Designing a minibinder against Pep a2

The target is Pep a2, with the sequence: MKTAVPCYYHLDVEVSPERVVQVSRILAAHLRYWDLETLVEPVRRGAEMLLRAIDTHATDKNTSIEMWWNGQHLITAVGDNDRALRPDRELRDCLRHLAAMSDGWGCCATGNGSKVIWFSQRARAAERAPLVPAAPAPSLREARRVPRAVPVTAPAETAPAREGVLEGAR

The starting design is a minibinder of 74 residues: SKKLWFFFGGEVDPDFFLSFMAYHLLKFLLKNKDEDNDASVIAIDEDGTEYEFSAEDLGIDPNNYDESDLDDFL

Predicted complex (target, then binder):
């Protein structure tokens, strides 16, 4: 059972103070089902922090939470569509704390205020399993990494939170 | 063409991130299926360095995709 990776979990919620507590407990239960007890506390902290920020600042409180476990790393992602909830403003302190408490972190954004804020934890060596892709996809392995400067003036659909996310991580 | 902006920091597993980016690009394409199929991911690290990944770079056929393809990246 524990070696059957990857694992994925998805939950939709309308955030409220009561739902933050309920979601936190649900995520903990799923992590225990995946035999990832050591990740329970940091995932709960990160998720609660983001959900409380949504509860406090967002008008649209409809939210998605996702977890990916690949046998080595767990990614936890919280998706939000509220334009008033900005990673470079209302979420800046959360992103700073996530960067300090997580092995990896980030924000994935589109131009319409839709965004996913994510953070990751690496499992202890005893909990890890080898990554076993069905077959290496050549396009994924050959994905180009080409540095270029980002223009000061972004397209209308550029994520509004790019500078705040970078600043929040420092 | 459309861009999905992806900011990241810290220590990340590259193969896991490729799948994570692919999953979110595919979700974006499915949501905007009536529009231009020419979409990509711009990933930006803590130093401001940009990495561009086309749909094809991430294993998505830009001319033939559907919701069942999401499972390829989970």
């Amino acid at each position: 059972m524990k070696t059957a990776v990857p694992c994925y979990y998805h939950l939709d919620v309308e955030v409220s103070p009561e739902r933050v507590v309920q979601v936190s407990r649900i995520l903990a239960a799923h992590l225990r089902y995946w035999d990832l007890e050591t990740l329970v506390e940091p995932v709960r902290r990160g998720a609660e922090m983001l959900l409380r920020a949504i509860d406090t600042h967002a008008t649209d409180k409809n939210t998605s939470i996702e977890m990916w476990w690949n046998g080595q790393h767990l990614i936890t992602a919280v998706g939000d569509n509220d334009r008033a909830l900005r990673p470079d403003r209302e979420l800046r302190d959360c992103l700073r704390h996530l960067a300090a408490m997580s092995d990896g972190w980030g924000c994935c954004a589109t131009g319409n205020g839709s965004k996913v804020i994510w953070f990751s934890q690496r499992a202890r060596a005893a909990e890890r399993a080898p990554l076993v892709p069905a077959a290496p996809a050549p396009s994924l392995r050959e994905a180009r990494r080409v540095p270029r400067a980002v223009p000061v003036t972004a397209p209308a659909e550029t994520a509004p939170a790019r500078e705040g996310v970078l600043e929040g991580a420092r | 063409s459309k861009k999905l902006w992806f900011f990241f920091g810290g220590e990340v597993d590259p193969d896991f991130f490729l799948s994570f980016m692919a999953y979110h690009l595919l979700k974006f394409l499915l949501k905007n299926k009536d529009e231009d199929n020419d979409a990509s991911v711009i990933a930006i690290d803590e130093d401001g360095t940009e990495y561009e990944f086309s749909a094809e770079d991430l294993g998505i056929d830009p001319n033939n995709y559907d919701e069942s393809d999401l499972d390829d990246f989970l």

All structures and outcomes here are computed rather than measured, so real binding may differ.

The first trial makes I42Q and E50Y. Binder I42, in the second strand, grazes target R148, while binder E50, in the third, brushes target V146, R148, A149 and R162. Is the variant predicted to gain or lose affinity? Neither. Q42 has no steady partner, Y50 only skims target V146, and the salt bridge from binder E52 to target R148 disappears, suggesting that these contacts matter little. The starting design remains the current lead.

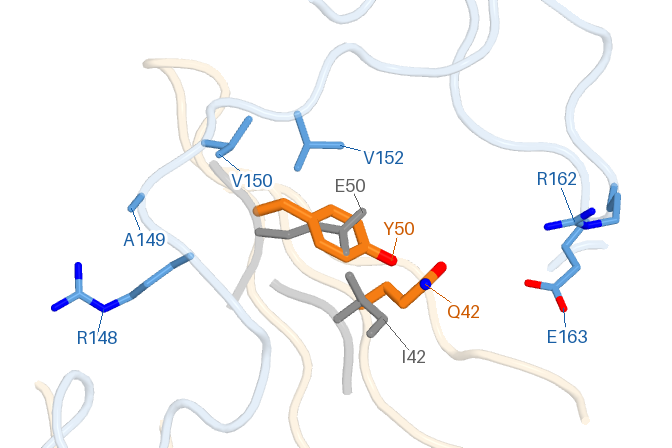
E50Y and I42Q near target R148, A149 and R162, with old side chains in gray, new ones in orange and target residues in blue. Throughout, dashed lines are the polar contacts of just the one model drawn; the discussion ignores those that don't recur across predictions.

Next come W5I, V12I and S19R. In the binder, first-strand W5 pairs its backbone with target A109, loop residue V12 rests on target W118, and S19, in the first helix, has no steady contact. What verdict describes the predicted effect on binding? Improvement. I5 keeps the backbone hydrogen bond, I12 reaches target I75 as well as W118, and R19 brushes target P6 and W68. The larger I12 may fill a hydrophobic patch better, but no substitution can be credited alone. All three enter the current lead.

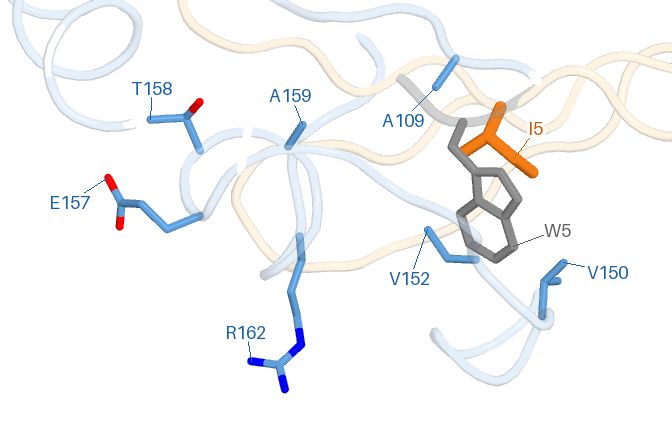
W5I, with target residues including A109, V150 and V152.

Binder F16, in the first helix, lies against target W68, W69, N70, H73 and I75. Would F16L strengthen the modelled binding? Yes, it would. The pose shifts, and L16 sits against target N70, H73 and I75. Leucine is smaller but still hydrophobic, and its shape may suit this spot better than a rigid ring. F16L is carried forward.

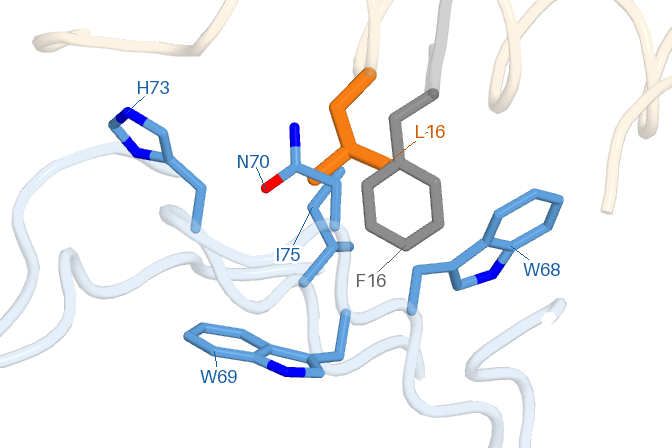
F16L beside target W68, W69, N70, H73 and I75.

Binder F8, in the first strand, leans on target W118, and binder F28, in the first helix, just reaches target T110. Are F8L and F28M together predicted to enhance affinity, reduce it or be neutral? They are neutral. L8 still meets target W118, while M28 has no lasting contact. Leucine seems an adequate substitute for the ring at position 8, but the current lead is unchanged.

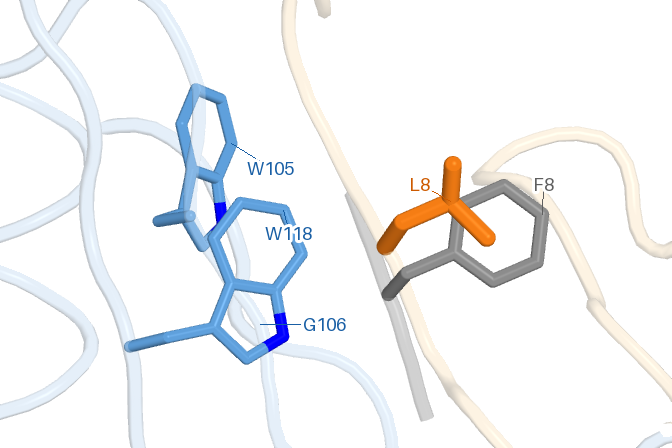
F8L with target W105, G106 and W118.

Binder F20 extends from the first helix onto target W68, I75, A77 and W118. Does F20L gain or lose predicted affinity? It loses affinity. L20 still touches both tryptophans but no longer reaches target I75 or A77. The same exchange that helped at position 16 probably leaves this broad hydrophobic patch underfilled, and F20 stays.

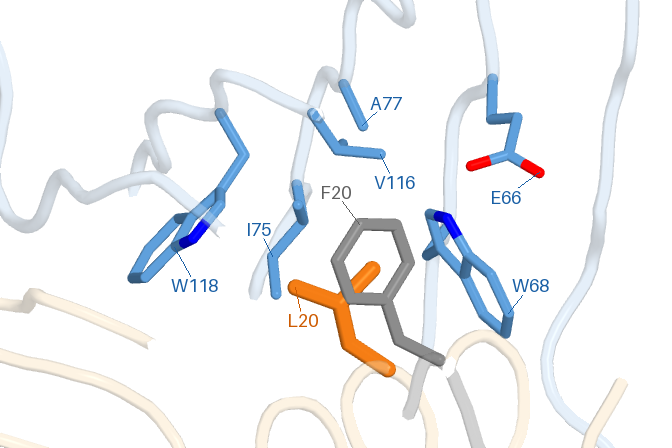
F20L among target W68, I75, A77 and W118.

The next trial pairs G10Q with D15N. Binder G10, in the loop after the first strand, lightly touches target D103, G104 and W105, while binder D15, in the first helix, has no regular partner. What is expected for binding? Decline, and a large one. Q10 presses on target D103 and N15 grazes target P138, but binder E11 loses its backbone hydrogen bond to target D103. Glycine may permit a turn that glutamine disfavors, although D15N could share the blame. Neither is kept.

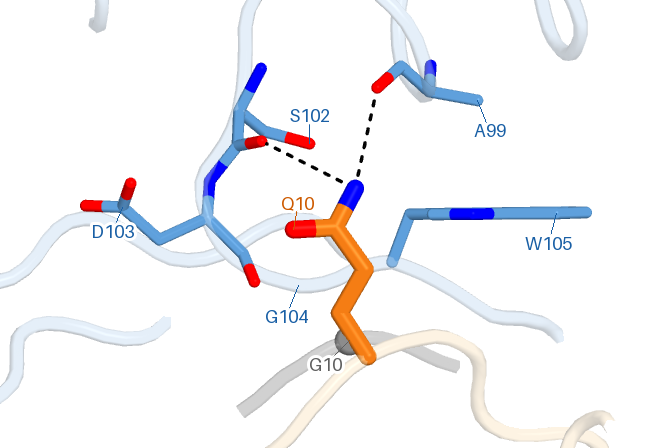
G10Q near target D103, G104 and W105.

Binder G9 ends the first strand with a backbone hydrogen bond to target W105. With G9S, would predicted binding get stronger? No, it would stay about the same. S9 keeps that bond and also rests against the tryptophan, and binder E11 gains a hydrogen bond to target S120. There appears to be room for a small side chain without much benefit from it, and the current lead retains glycine.

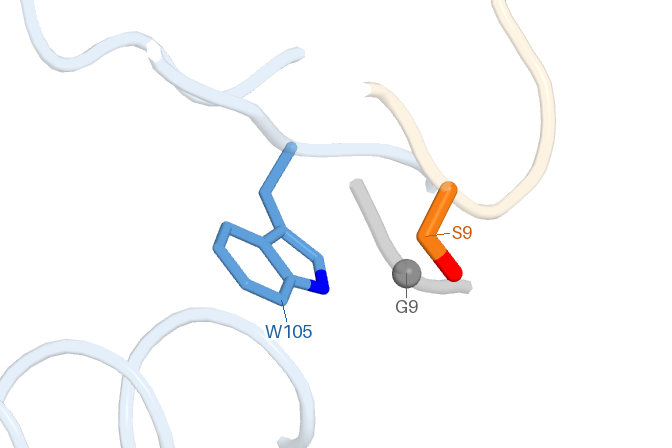
G9S next to target W105.

Binder F8 contacts target W118, whereas the binder's loop residue L58 has no lasting partner on the target. Would you class F8Y with L58F as enhancing, reducing or neutral for computed affinity? Enhancing. Binder Y8 stays on target W118 in a shifted pose, and F58, like the leucine, finds no partner. The contacts do not explain the gain or show which substitution supplies it. Both join the current lead.

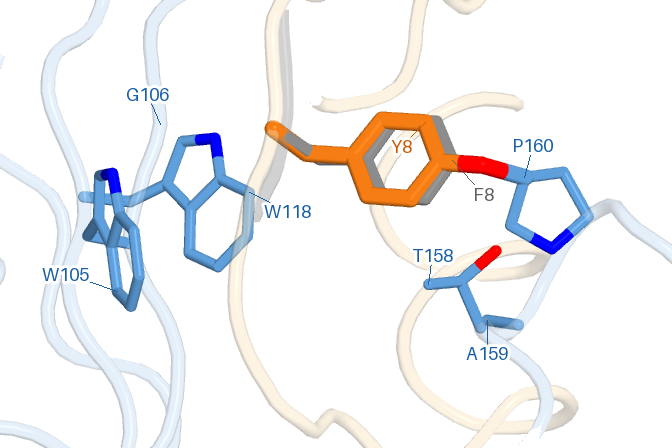
F8Y near target W105, G106 and W118, with the old binder laid onto the new pose.

Now consider I5T, L16F and F53Y. In the current lead, I5 pairs with the backbone of target A109, L16 touches target W68, N70, H73 and I75, and third-strand F53 has no stable contact. Does modelled affinity rise or fall? It falls. T5 preserves the backbone bond, F16 adds target W69, and Y53 remains unengaged, while binder F7 stops packing against target C107. Undoing the helpful F16L is a plausible cause, though this trial does not isolate it. The set is dropped.

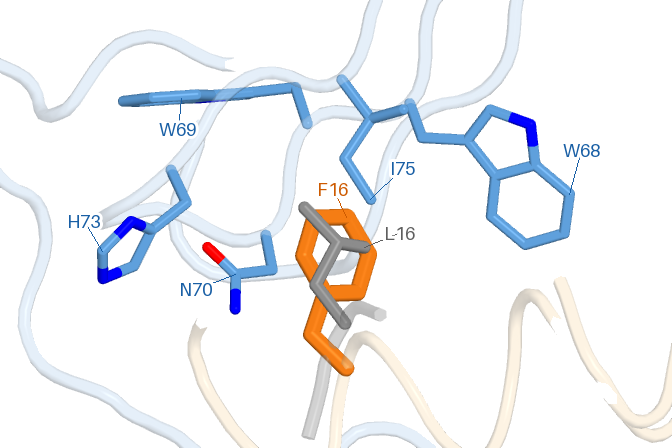
L16F with target W68, W69, N70, H73 and I75.

Another trial combines F17G, F53Q and L74M. The binder's helical F17 lies on target W118, its F53 lacks a partner, and its terminal L74 meets target Y8 and W68. Which word sums up the predicted consequence? Decline. Neither G17 nor Q53 holds a target contact, and M74 keeps only target Y8. Glycine removes a hydrophobic ring and tends to destabilize helices, so it is a reasonable suspect, but the other substitutions may contribute. The current lead stands.

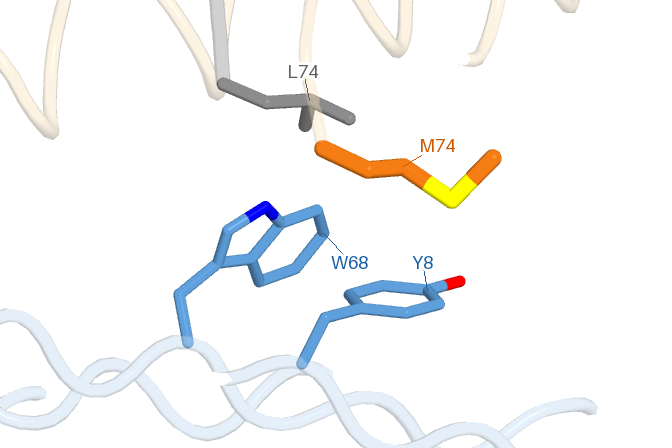
L74M beside target Y8 and W68.

Binder F53 still has no steady hold on the target. Would F53Y alone be expected to tighten binding? No, it makes little difference. Y53 hydrogen-bonds to the backbone of target L140 and nestles against target L140 and A143. These lie in a loop, whose possible flexibility could limit the value of new contacts. The substitution is not adopted.

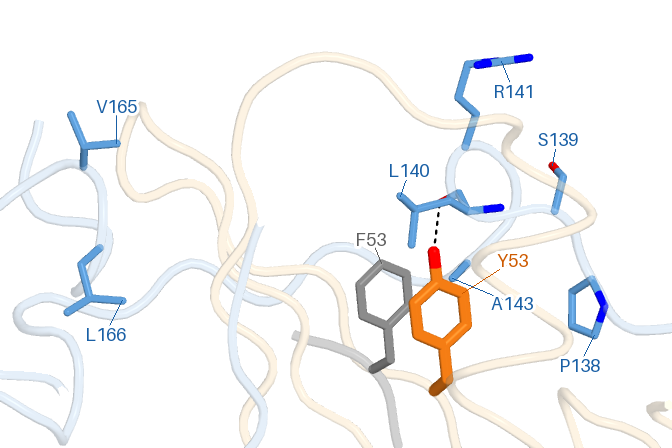
F53Y near target P138, S139, L140 and A143.

Binder Y51, also in the third strand, rests on target P151. Is Y51I enhancing, reducing or neutral for predicted affinity? Neutral. I51 gives up that contact without finding another, which suggests that the ring's meeting with the proline is dispensable. The current lead keeps Y51.

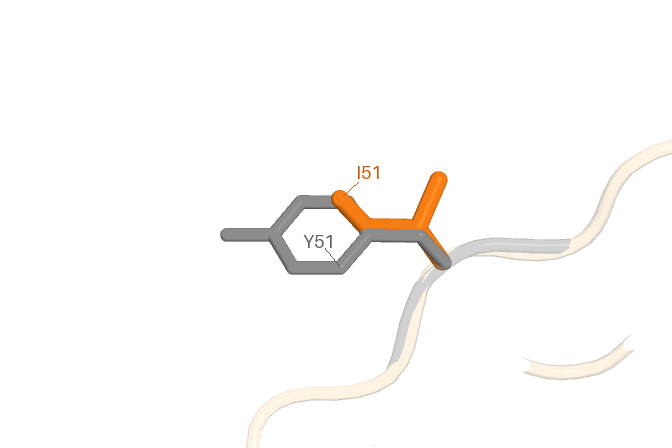
Y51I, with the old binder laid onto the new pose and no target residue close enough to draw.

D13S, F53Y and D57L are tried together. In the binder's loops, D13 hydrogen-bonds to target N70 and leans on target H73, and D57 touches target A143, while strand residue F53 is unengaged. Is the variant expected to gain or lose affinity? Neither. S13 preserves both contacts, Y53 meets target P138, L57 has no steady partner, and binder D15 gains a hydrogen bond to target N70. Serine seems able to fill the aspartate's polar role, but nothing is carried forward.

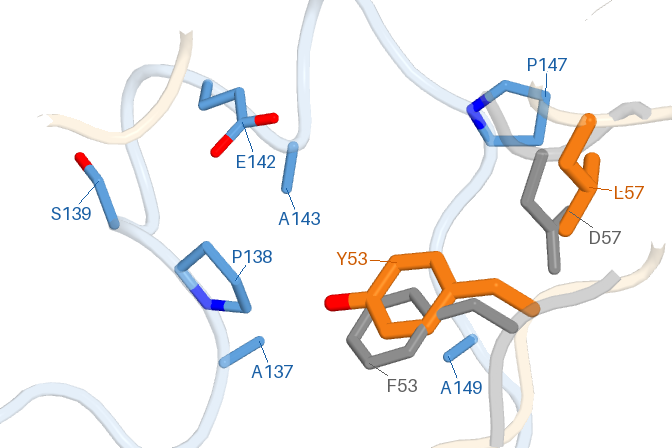
D57L and F53Y, with target residues including P138, E142 and A143.

Binder D13 engages target N70 and H73, and binder F17 sits on target W118. What verdict fits the modelled effect of D13S with F17W? Decline. Both new residues keep those partners, but the pose moves and binder F7 loses its packing against target C107. Since D13S is tolerated in the previous combination, the bulkier W17 is the likelier cause, though it is not tested alone. The pair is set aside.

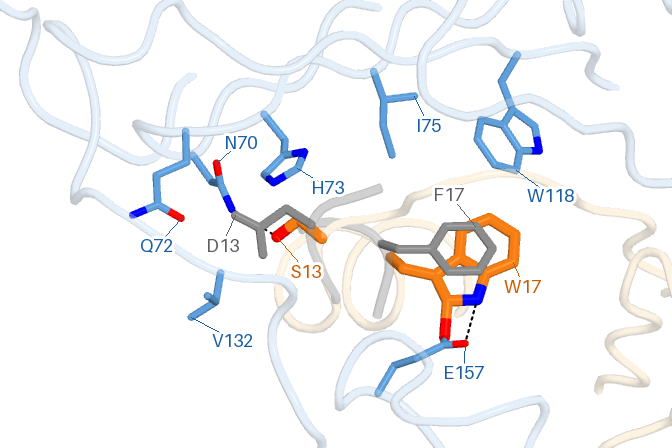
D13S and F17W near target N70, H73, I75 and W118.

Neither binder D15, early in the first helix, nor binder E52, in the third strand, consistently touches the target in the current lead. If the binder carried D15P and E52D, would predicted binding get stronger? No, it would stay about the same. P15 and D52 are equally unengaged, and binder L16 slips off target W68. Proline is often accepted near the start of a helix, which may explain why it does no evident harm here. Neither substitution is taken up.

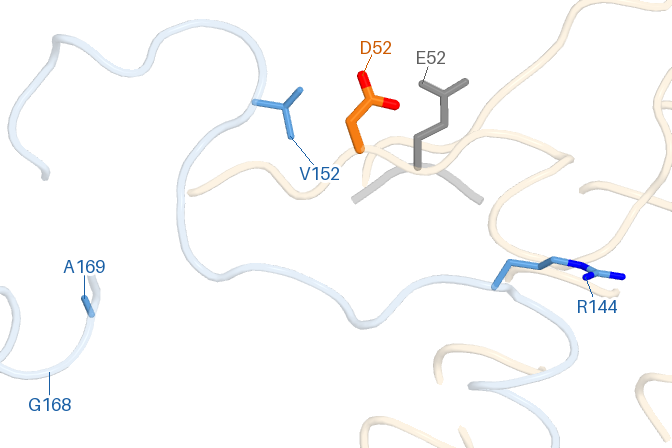
E52D, with target R144, V152, G168 and A169.

Next are Y8R, L16V and F28Y. Binder Y8 lies on target W118, binder L16 on target W68, N70, H73 and I75, and binder F28 on target T110. Is this set enhancing, reducing or neutral for expected affinity? Reducing, by a wide margin. R8 still meets target W118, V16 retains only target N70 and I75, and Y28 hardly reaches target T110. Valine may be too short, and a charge at position 8 may suit its surroundings poorly, but the effects cannot be separated. None is retained.

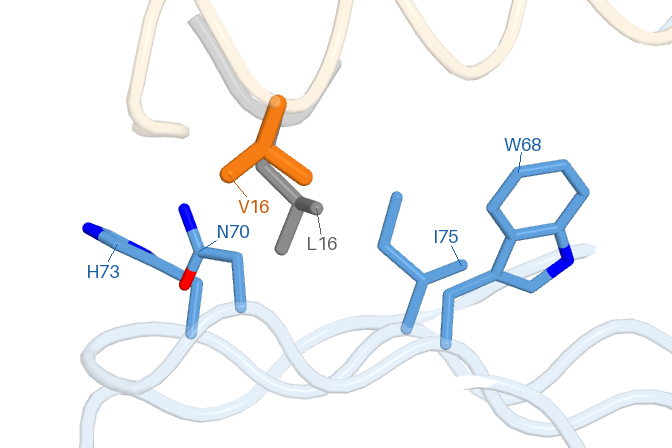
L16V beside target W68, N70, H73 and I75.

F53W puts a larger ring where the binder's phenylalanine makes no lasting contact. Does it bring a gain or a loss in predicted affinity? Neither. W53 settles against target V146. As with tyrosine here, an added contact with this stretch of the target seems to be worth little, and the current lead is unchanged.

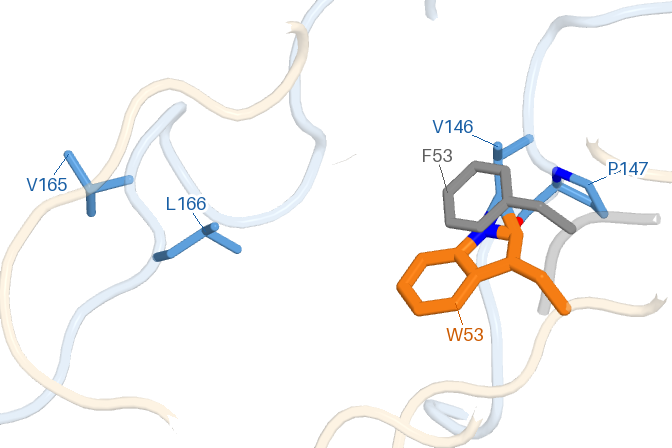
F53W near target V146, P147, V165 and L166.

D15E, L16F and R19S all fall in the binder's first helix, where D15 has no regular partner, L16 lies against target W68, N70, H73 and I75, and R19 grazes target W68. What is the predicted consequence for binding? Decline, and a steep one. E15 and S19 hold no target contact, while F16 keeps the leucine's partners and adds target L74. Binder F7 no longer packs against target C107, and the hydrogen bond to target E66 passes from binder H24 to binder Y23. Phenylalanine again seems a poorer fit than leucine at position 16, although losing R19 or lengthening D15 may add to the cost. The current lead stays as it is.

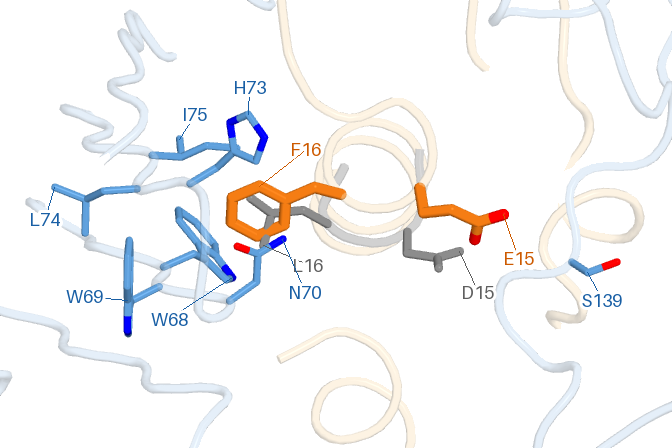
L16F and D15E, with target residues including W68, N70, H73, L74 and I75.

The best design overall carries W5I, F8Y, V12I, F16L, S19R and L58F. It is predicted to bind far better than the starting design, and its interface is modelled with confidence. Its sequence is: SKKLIFFYGGEIDPDLFLRFMAYHLLKFLLKNKDEDNDASVIAIDEDGTEYEFSAEDFGIDPNNYDESDLDDFL

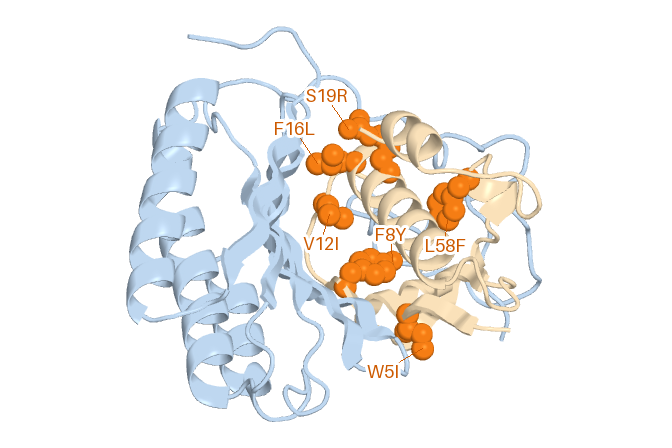
The whole final complex, with the target in pale blue, the binder in pale orange and the side chains that differ from the start as orange spheres.

What, then, does this target want from a binder? The predictions favor a strand that pairs with the target's own, alongside a helix that covers the hydrophobic surface around target W68, I75 and W118. Binder positions 5, 7 and 9 make backbone hydrogen bonds with target A109, C107 and W105, and binder E11 continues the pairing with target D103 and G104 while forming a salt bridge with target R122. On the hydrophobic surface, the preferred size depends on the position: phenylalanine over leucine at binder position 20, but leucine over phenylalanine at 16. The favored design also has tyrosine at 8, isoleucine at 12 and phenylalanine at 17, all against target W118, and leucine at 74 against target Y8 and W68, though the evidence for these comes only from combined substitutions. Polar side chains complete the interface, with binder D13 bonding to target N70, binder Y23 to target Y8, and binder H24 and K27 to target E66.

The predictions argue against shrinking binder F20 to leucine or restoring the ring at position 16. Less certainly, because other substitutions accompany them, they disfavor glutamine in place of G10, arginine at 8, valine at 16, and glycine or tryptophan at 17. Several losing variants also give up the packing of binder F7 on target C107, so that contact may be worth preserving. Adding or removing contacts from the binder's third strand changes predicted binding little, which suggests that a good fit along the first strand and first helix matters more than extra contacts elsewhere.